# Reading a minibinder's interface with a Knr4/Smi1-like protein

The target is a Knr4/Smi1-like domain-containing protein from Pseudomonadaceae: MTEDALLQDIWKILEPIEIEHFEVVAGKAEPAALERYEAELGFALPEAFRLLTLSKLGGLYITAREESWPAAKAFDVGPAWTFWCGLLVFGLAEDIPEWLSLSVQLAEVRRQGIVDFAPVLKVQSDPRYYGFRADGSLALYDGYELESCEPTDFLDLLKQEVDSLIERMDQMRTRISAR

We start from this 94-residue minibinder: RERRRYSAEELAEVAGVTLEEQRRANHEIYEVLRAYAEENPEAFLGLEGMREFLEFLAENGSEEAREYLASVLEQAEEDPSVYDAFLRLLFGLR

Co-folded model of the target and the binder:
């Protein structure tokens, strides 16, 4: 897949996101940073994900704006789904927060005892990680062990999670307006 | 801001479990909670709502997970910061 074709597919996935309700941040990684990361990882990431990481859409962070999705107050939290207010695709762009870093999240998953796995995507406020096994297959780390993942393609997974996030935003807006 | 922030280690100590027991319990609690939330999308997760979830967990989870959550909720009556720490750990919040 070419970089242009990849970026077009991702823009189509992101098109339904309304900037009035979401903040979207992304950043391009330097090739040297990816090389160092893969040296530490011990295997190469799938080519499409490498292209994404090096593109202007690398390190993608989509999060609900507080005006549209108020934070829970102490001890009076809403339903569970109200915690899942964003989506993180980890990257290696300079000056990103640690929680968006491929390297930082790799270290965290390894601290938990999981090897031969590169965490790359998670829902905000969900302890589970989606990522790649050493053979390039997509897997889910559920906080205890690695499981098979559906969908098996990264762009299909990204679309699924973006669509789900938008649906939860619609639910949140309905909840707020019903008051 | 007024409340103490418990680490995972401190929460485990307060709840009377090892870190490994806490990890196992939290993994199961989260999986059962996801199922509960799907069936009860409007259920609040404040202390009262979590006591209701405890009943669901007793029917749908292990005794180990139920006992841990029950201990957390008991300790939260004395110190609400215990519940804050539990939620942060469970959902991976900062």

The site on the target includes a largely nonpolar stretch from V77 to W84, a more polar loop from S125 to R128, and a loop carrying D142 and Y144. The binder faces it with helix 2, the loop that follows, and helix 5. Each design is built on the running best and compared with it. All structures and outcomes here are computed predictions, untested by experiment.

## L45A

What does L45A do to the predicted strength of the complex? It weakens it. In the binder's loop, L45 rests against target V77 and A80 while its backbone hydrogen-bonds to V77 and G78. Alanine only grazes that stretch, which suggests that the larger side chain helps hold the backbone in place.

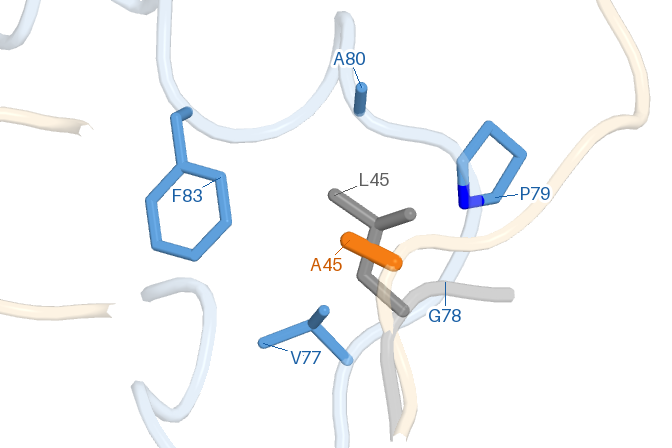
L45A beside target V77, G78 and A80, with the old side chain gray, the new one orange and target residues blue. The close-ups each come from a single predicted structure, whose polar contacts are dashed; the text follows the consensus of the predictions, so the two can differ.

## G46Y

Is G46Y a predicted upgrade? No, a downgrade. This loop glycine skims target V77, and tyrosine merely brushes P79. Binder A37 gains contact with target W84, but binder F44 loses target R175. The ring may disturb the loop without finding much to rest on.

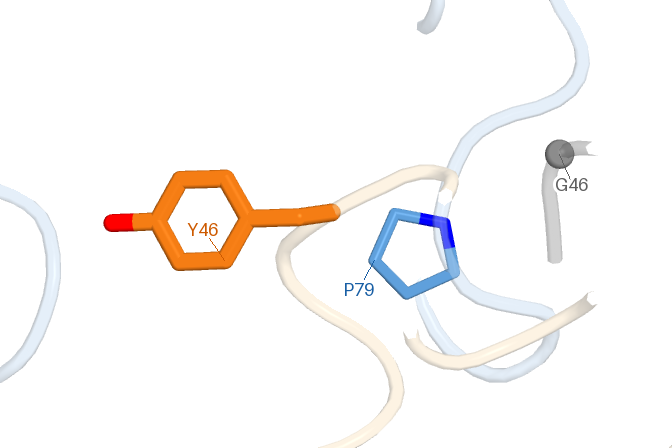
G46Y near target P79, with the old binder laid onto the new pose.

## A37K/F44M

Hypothetically, would A37K/F44M make binding worse or better? Far worse, by prediction. A37 in helix 2 lightly touches target A80, and F44 in the loop lies against target G78 and R175. The edited binder cannot be placed reliably, so no contacts tell us which edit is responsible.

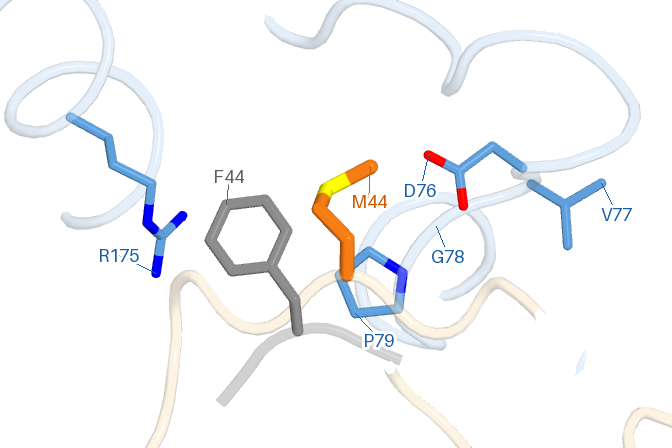
F44M with target G78, P79 and R175.

## R23F/F91L

What is the expected affinity change for R23F/F91L? A large decrease. R23 in helix 2 hydrogen-bonds to the target's G143 backbone and leans on Y144, while F91 in helix 5 nestles among target A80, F83 and W84. No dependable binding arrangement remains, perhaps because separate anchors are altered together.

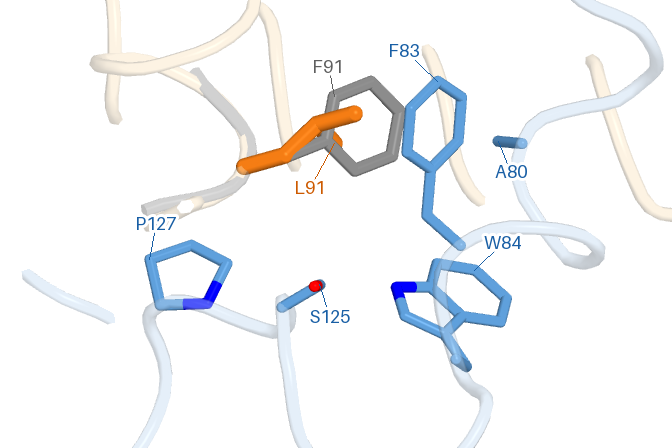
F91L with target A80, F83 and W84.

## R34D/L45W

Is modelled binding diminished in R34D/L45W? Yes, greatly. R34 in helix 2 contacts target W84 and the likewise positive R128, so an acid looks attractive. However, tryptophan may be too bulky for L45's loop position against target V77 and A80. With the new complex uncertain, we cannot separate these effects.

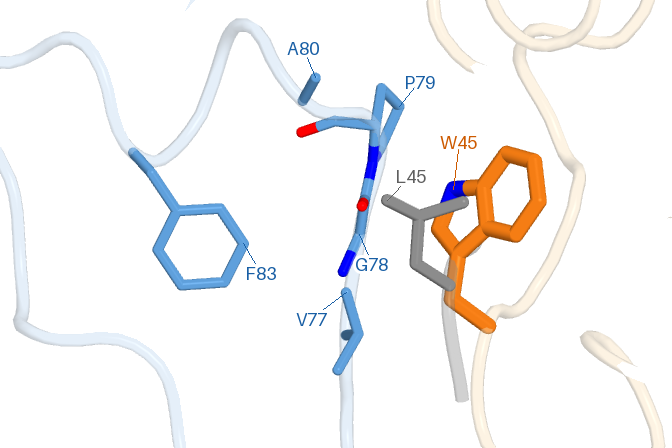
L45W with target V77, G78 and A80.

## L47H

What does L47H do to the computed strength of the complex? It weakens it. Neither residue at this helix 3 position keeps hold of the target, so the effect is presumably indirect. Among other shifts, binder E20 and R23 gain hydrogen bonds to target Y144, while contacts with target G143, R175 and F75 are lost.

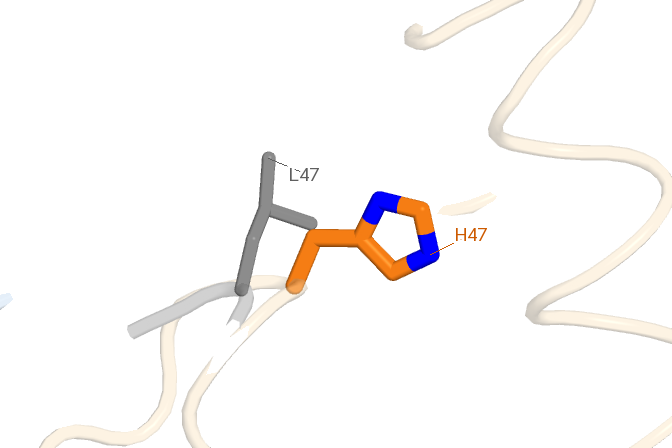
L47H, with no target residue near enough to draw.

## R3F

Is R3F an expected upgrade? No, a downgrade. Both side chains, in the binder's opening loop, lie against target F75, so the aromatic ring finds no new partner. Elsewhere, binder F44 and L93 lose target R175 and S125 respectively, which may account for the decline.

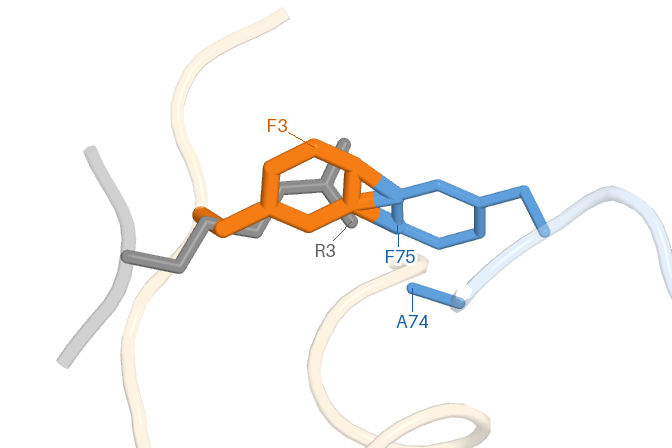
R3F beside target A74 and F75.

## H27M/Y30L

Would H27M/Y30L make predicted binding worse or better? Much worse. On helix 2, H27 hydrogen-bonds to target D142, and Y30 to target W84 and D126. Methionine and leucine cannot reproduce those bonds, a plausible reason that no convincing complex emerges, though neither edit is tested alone.

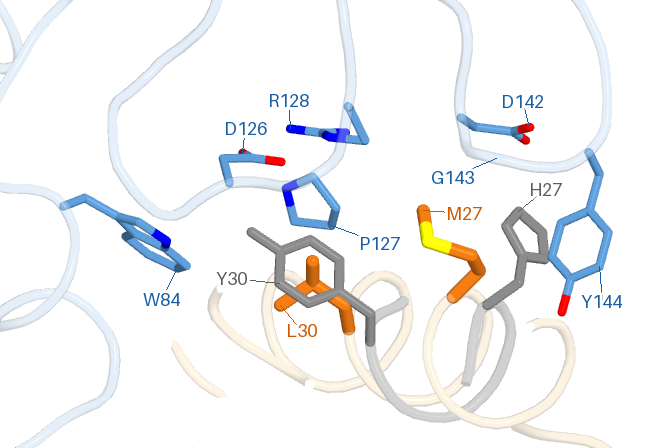
H27M/Y30L with target W84, D126, D142 and Y144.

## Y83H

What is the expected affinity change for Y83H? A large increase, and this design becomes the running best. Neither tyrosine nor histidine at this helix 5 position makes lasting contact with the target, so the contacts do not explain the gain. A smaller, polar ring might change how the binder's own helices settle.

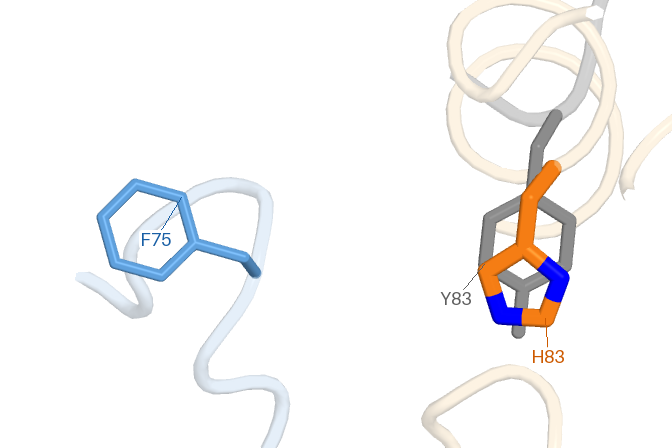
Y83H with target F75.

## Y30I/A37S

With Y83H carried forward, is predicted binding diminished by Y30I/A37S? Yes, sharply. In helix 2, isoleucine gives up Y30's hydrogen bonds to target W84 and D126 and only skims P127. Serine, like A37, hardly reaches target A80. Bonds to the target's G143 and G78 backbones also disappear. Losing tyrosine seems the likelier cause, but the pair cannot prove it.

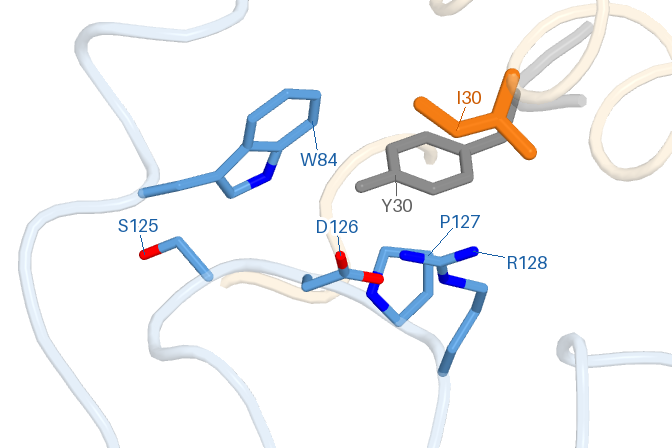
Y30I with target W84, D126, P127 and R128.

## R34Q/A43R

What does R34Q/A43R do to the modelled strength of the complex? It weakens it considerably. Glutamine in helix 2 replaces a like-charge pairing with a hydrogen bond to target R128, but loses R34's packing against W84 and R128. Binder loop position 43 still only grazes target G78 through A80. The lost packing or the added loop arginine could outweigh the new bond.

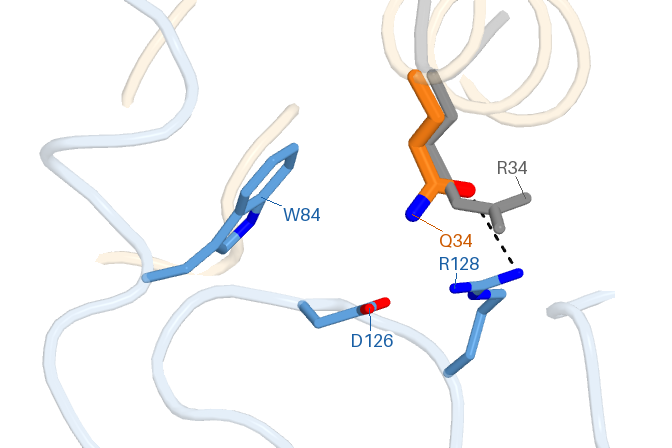
R34Q beside target W84, D126 and R128.

## E31N/A43M

Is E31N/A43M a computed upgrade? No, a steep downgrade. E31 in helix 2 sits near the target's acidic D142 and E147; asparagine removes that like charge and lightly touches target R128. Methionine in the loop engages target G78 through A80 no more than alanine does. These contacts leave the loss unexplained.

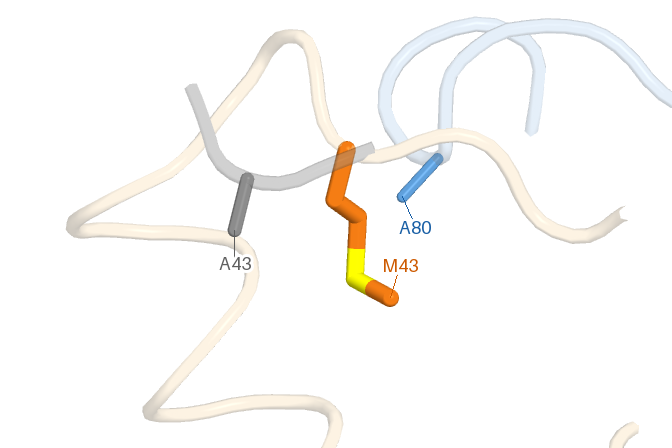
A43M near target A80.

## L87R

Hypothetically, would L87R make binding worse or better? The prediction is far worse. Both residues in helix 5 contact target V77, but the interface shifts. The binder gains contacts with target A80, W84 and R175, while its H27 loses a hydrogen bond to target D142 and its Y30 leaves target R128. A charge beside nonpolar valine may unsettle the wider fit.

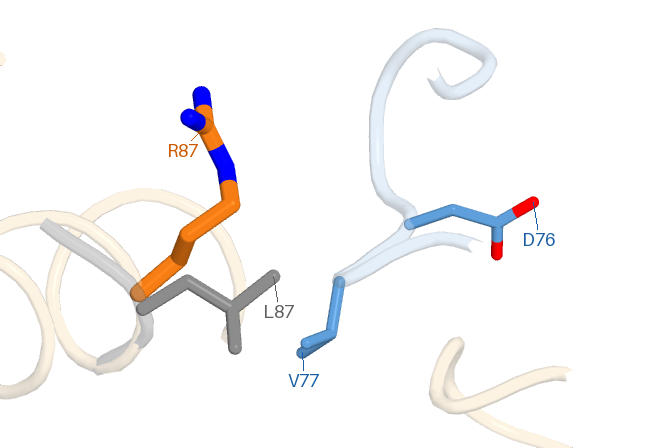
L87R near target D76 and V77, with the old binder laid onto the new pose.

## R23H/A37M

What affinity change should we expect for R23H/A37M? A large decrease. Both helix 2 edits look harmless locally: histidine keeps the bond to the target's G143 backbone, and methionine sits more firmly against target A80. Yet binder L45 loses its backbone bond to target V77, so the pair may displace the binder's loop.

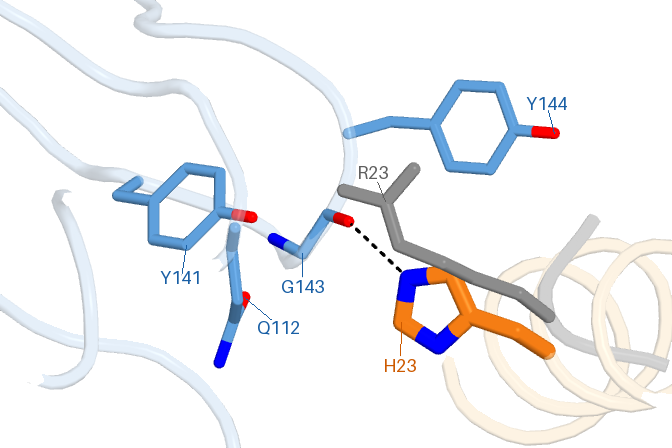
R23H beside target Y141, G143 and Y144.

## F44S/L93R

Is predicted binding diminished in F44S/L93R? No, it is enhanced, and both edits join Y83H in the running best. Serine exchanges F44's packing against target G78, P79 and R175 for a hydrogen bond to the V77 backbone, which binder L45 releases. A small hydroxyl may suit this target backbone better than a ring.

In the binder's tail, arginine gives up L93's packing against target F83 and S125, only brushing the latter. Meanwhile binder R94 reaches target W99 and hydrogen-bonds through its backbone to K122, and binder F91 gains a backbone bond to target D126. This design alone cannot divide the credit.

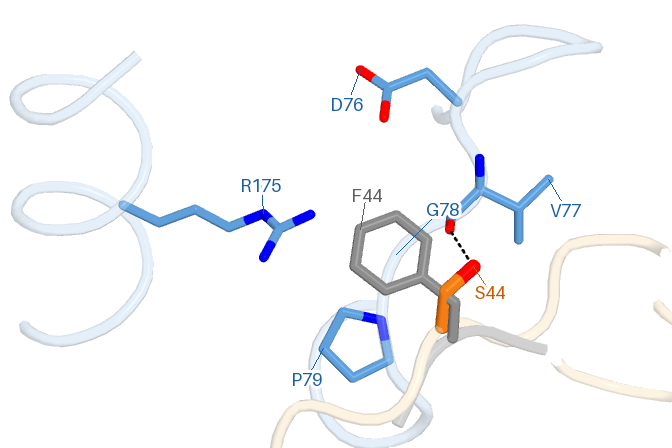
F44S beside target V77, G78, P79 and R175.

## Y30F/A37M

What does Y30F/A37M do to the predicted strength of the complex? It weakens it greatly. Phenylalanine lies against target W84 and D126 through R128, but lacks the hydroxyl for Y30's hydrogen bonds. Methionine, further along helix 2, adds packing against target A80 and W84. Either edit could be costly, since both positions also change in earlier designs that fare poorly.

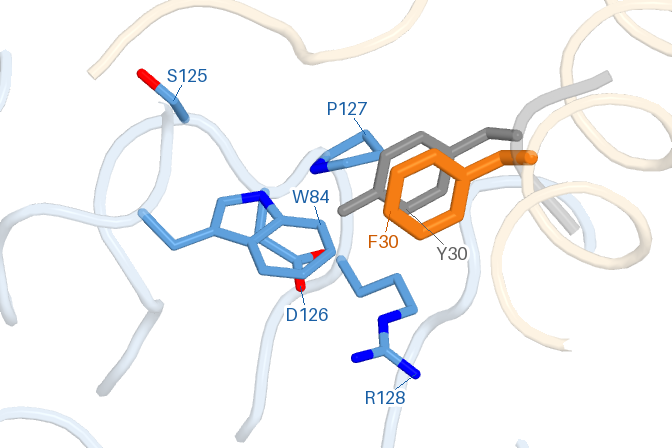
Y30F with target W84, D126, P127 and R128.

## H27R/F91L

Is H27R/F91L a modelled upgrade? No, a major downgrade. Arginine in helix 2 trades H27's hydrogen bonds to target D142 for salt bridges with D142, E145 and E147. Leucine in helix 5 retains only target F83, losing A80, W84, S125 and the backbone bond to D126. The salt bridges apparently cannot repay what the rings provide.

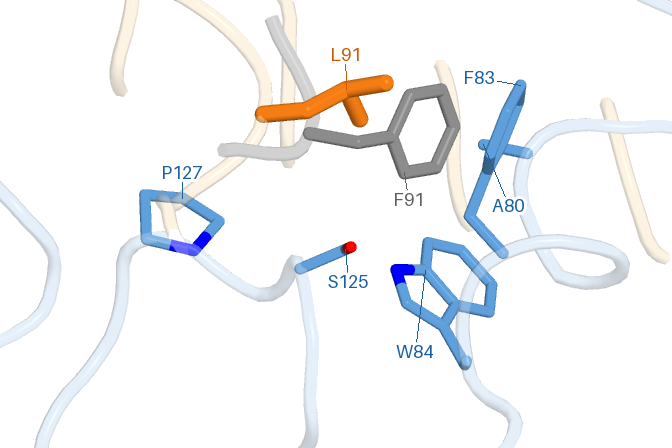
F91L with target A80, F83, W84 and S125.

## S44F

Would S44F make computed binding worse or better? Far worse. Phenylalanine returns to target G78 and P79, and the loop's hydrogen bond to target V77 disappears. Binder E42 also loses its salt bridge to target R175, and binder R23 its bond to target G143. Because R93 stays, this reversal isolates position 44 and supports serine as a contributor to the earlier gain.

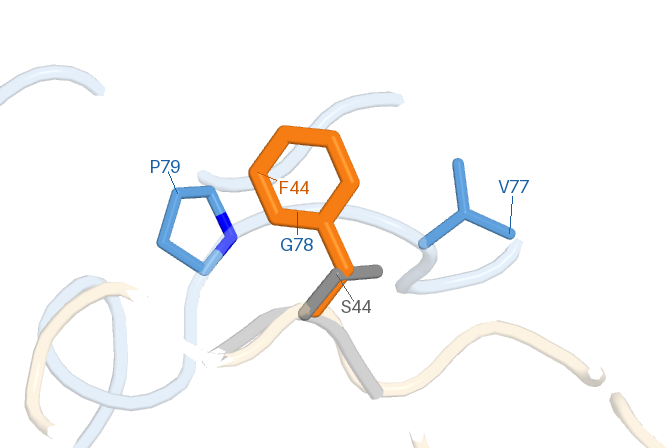
S44F beside target V77, G78 and P79, with the old binder laid onto the new pose.

## The final design and what the target wants

The overall best design carries F44S/Y83H/L93R and is predicted to bind far better than the start: RERRRYSAEELAEVAGVTLEEQRRANHEIYEVLRAYAEENPEASLGLEGMREFLEFLAENGSEEAREYLASVLEQAEEDPSVHDAFLRLLFGRR

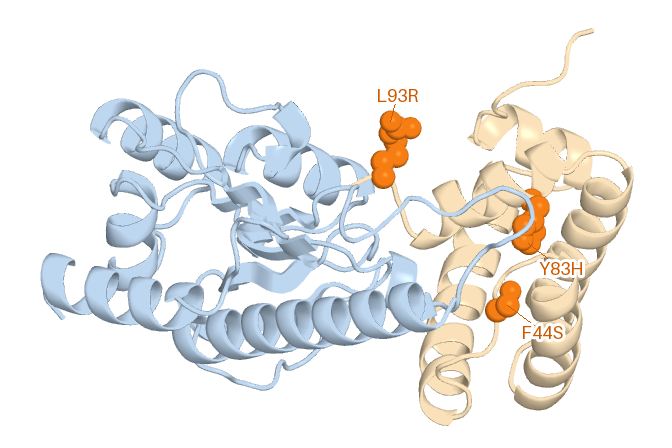
The final complex, with the target pale blue, the binder pale orange and side chains that differ from the start as orange spheres.

Along binder helix 2, the predictions favor side chains that both pack and hydrogen-bond: R23 at target G143 and Y144, H27 at target D142, and Y30 at target W84 and the D126 loop. Against the target's nonpolar stretch around A80 and F83, they favor leucines at binder positions 45 and 87 and an aromatic ring at 91. Single edits support the leucines; the evidence for the others comes from paired edits.

At binder position 44, they favor a small serine that bonds to the target's V77 backbone, with nearby binder E42 pairing with target R175. They also favor histidine over tyrosine at binder position 83, for reasons the contacts do not reveal. Binder R93 is carried along without a demonstrated benefit of its own.

The predictions argue against shrinking binder L45 to alanine, putting arginine at 87, and the edits R3F, G46Y and L47H. Every pair that alters binder A37 or A43 also fares poorly, making alanine the cautious choice there. Finally, they favor preserving the existing fit over pursuing charge complementarity, since neither removing like charges nor adding salt bridges rescues the paired designs that do so.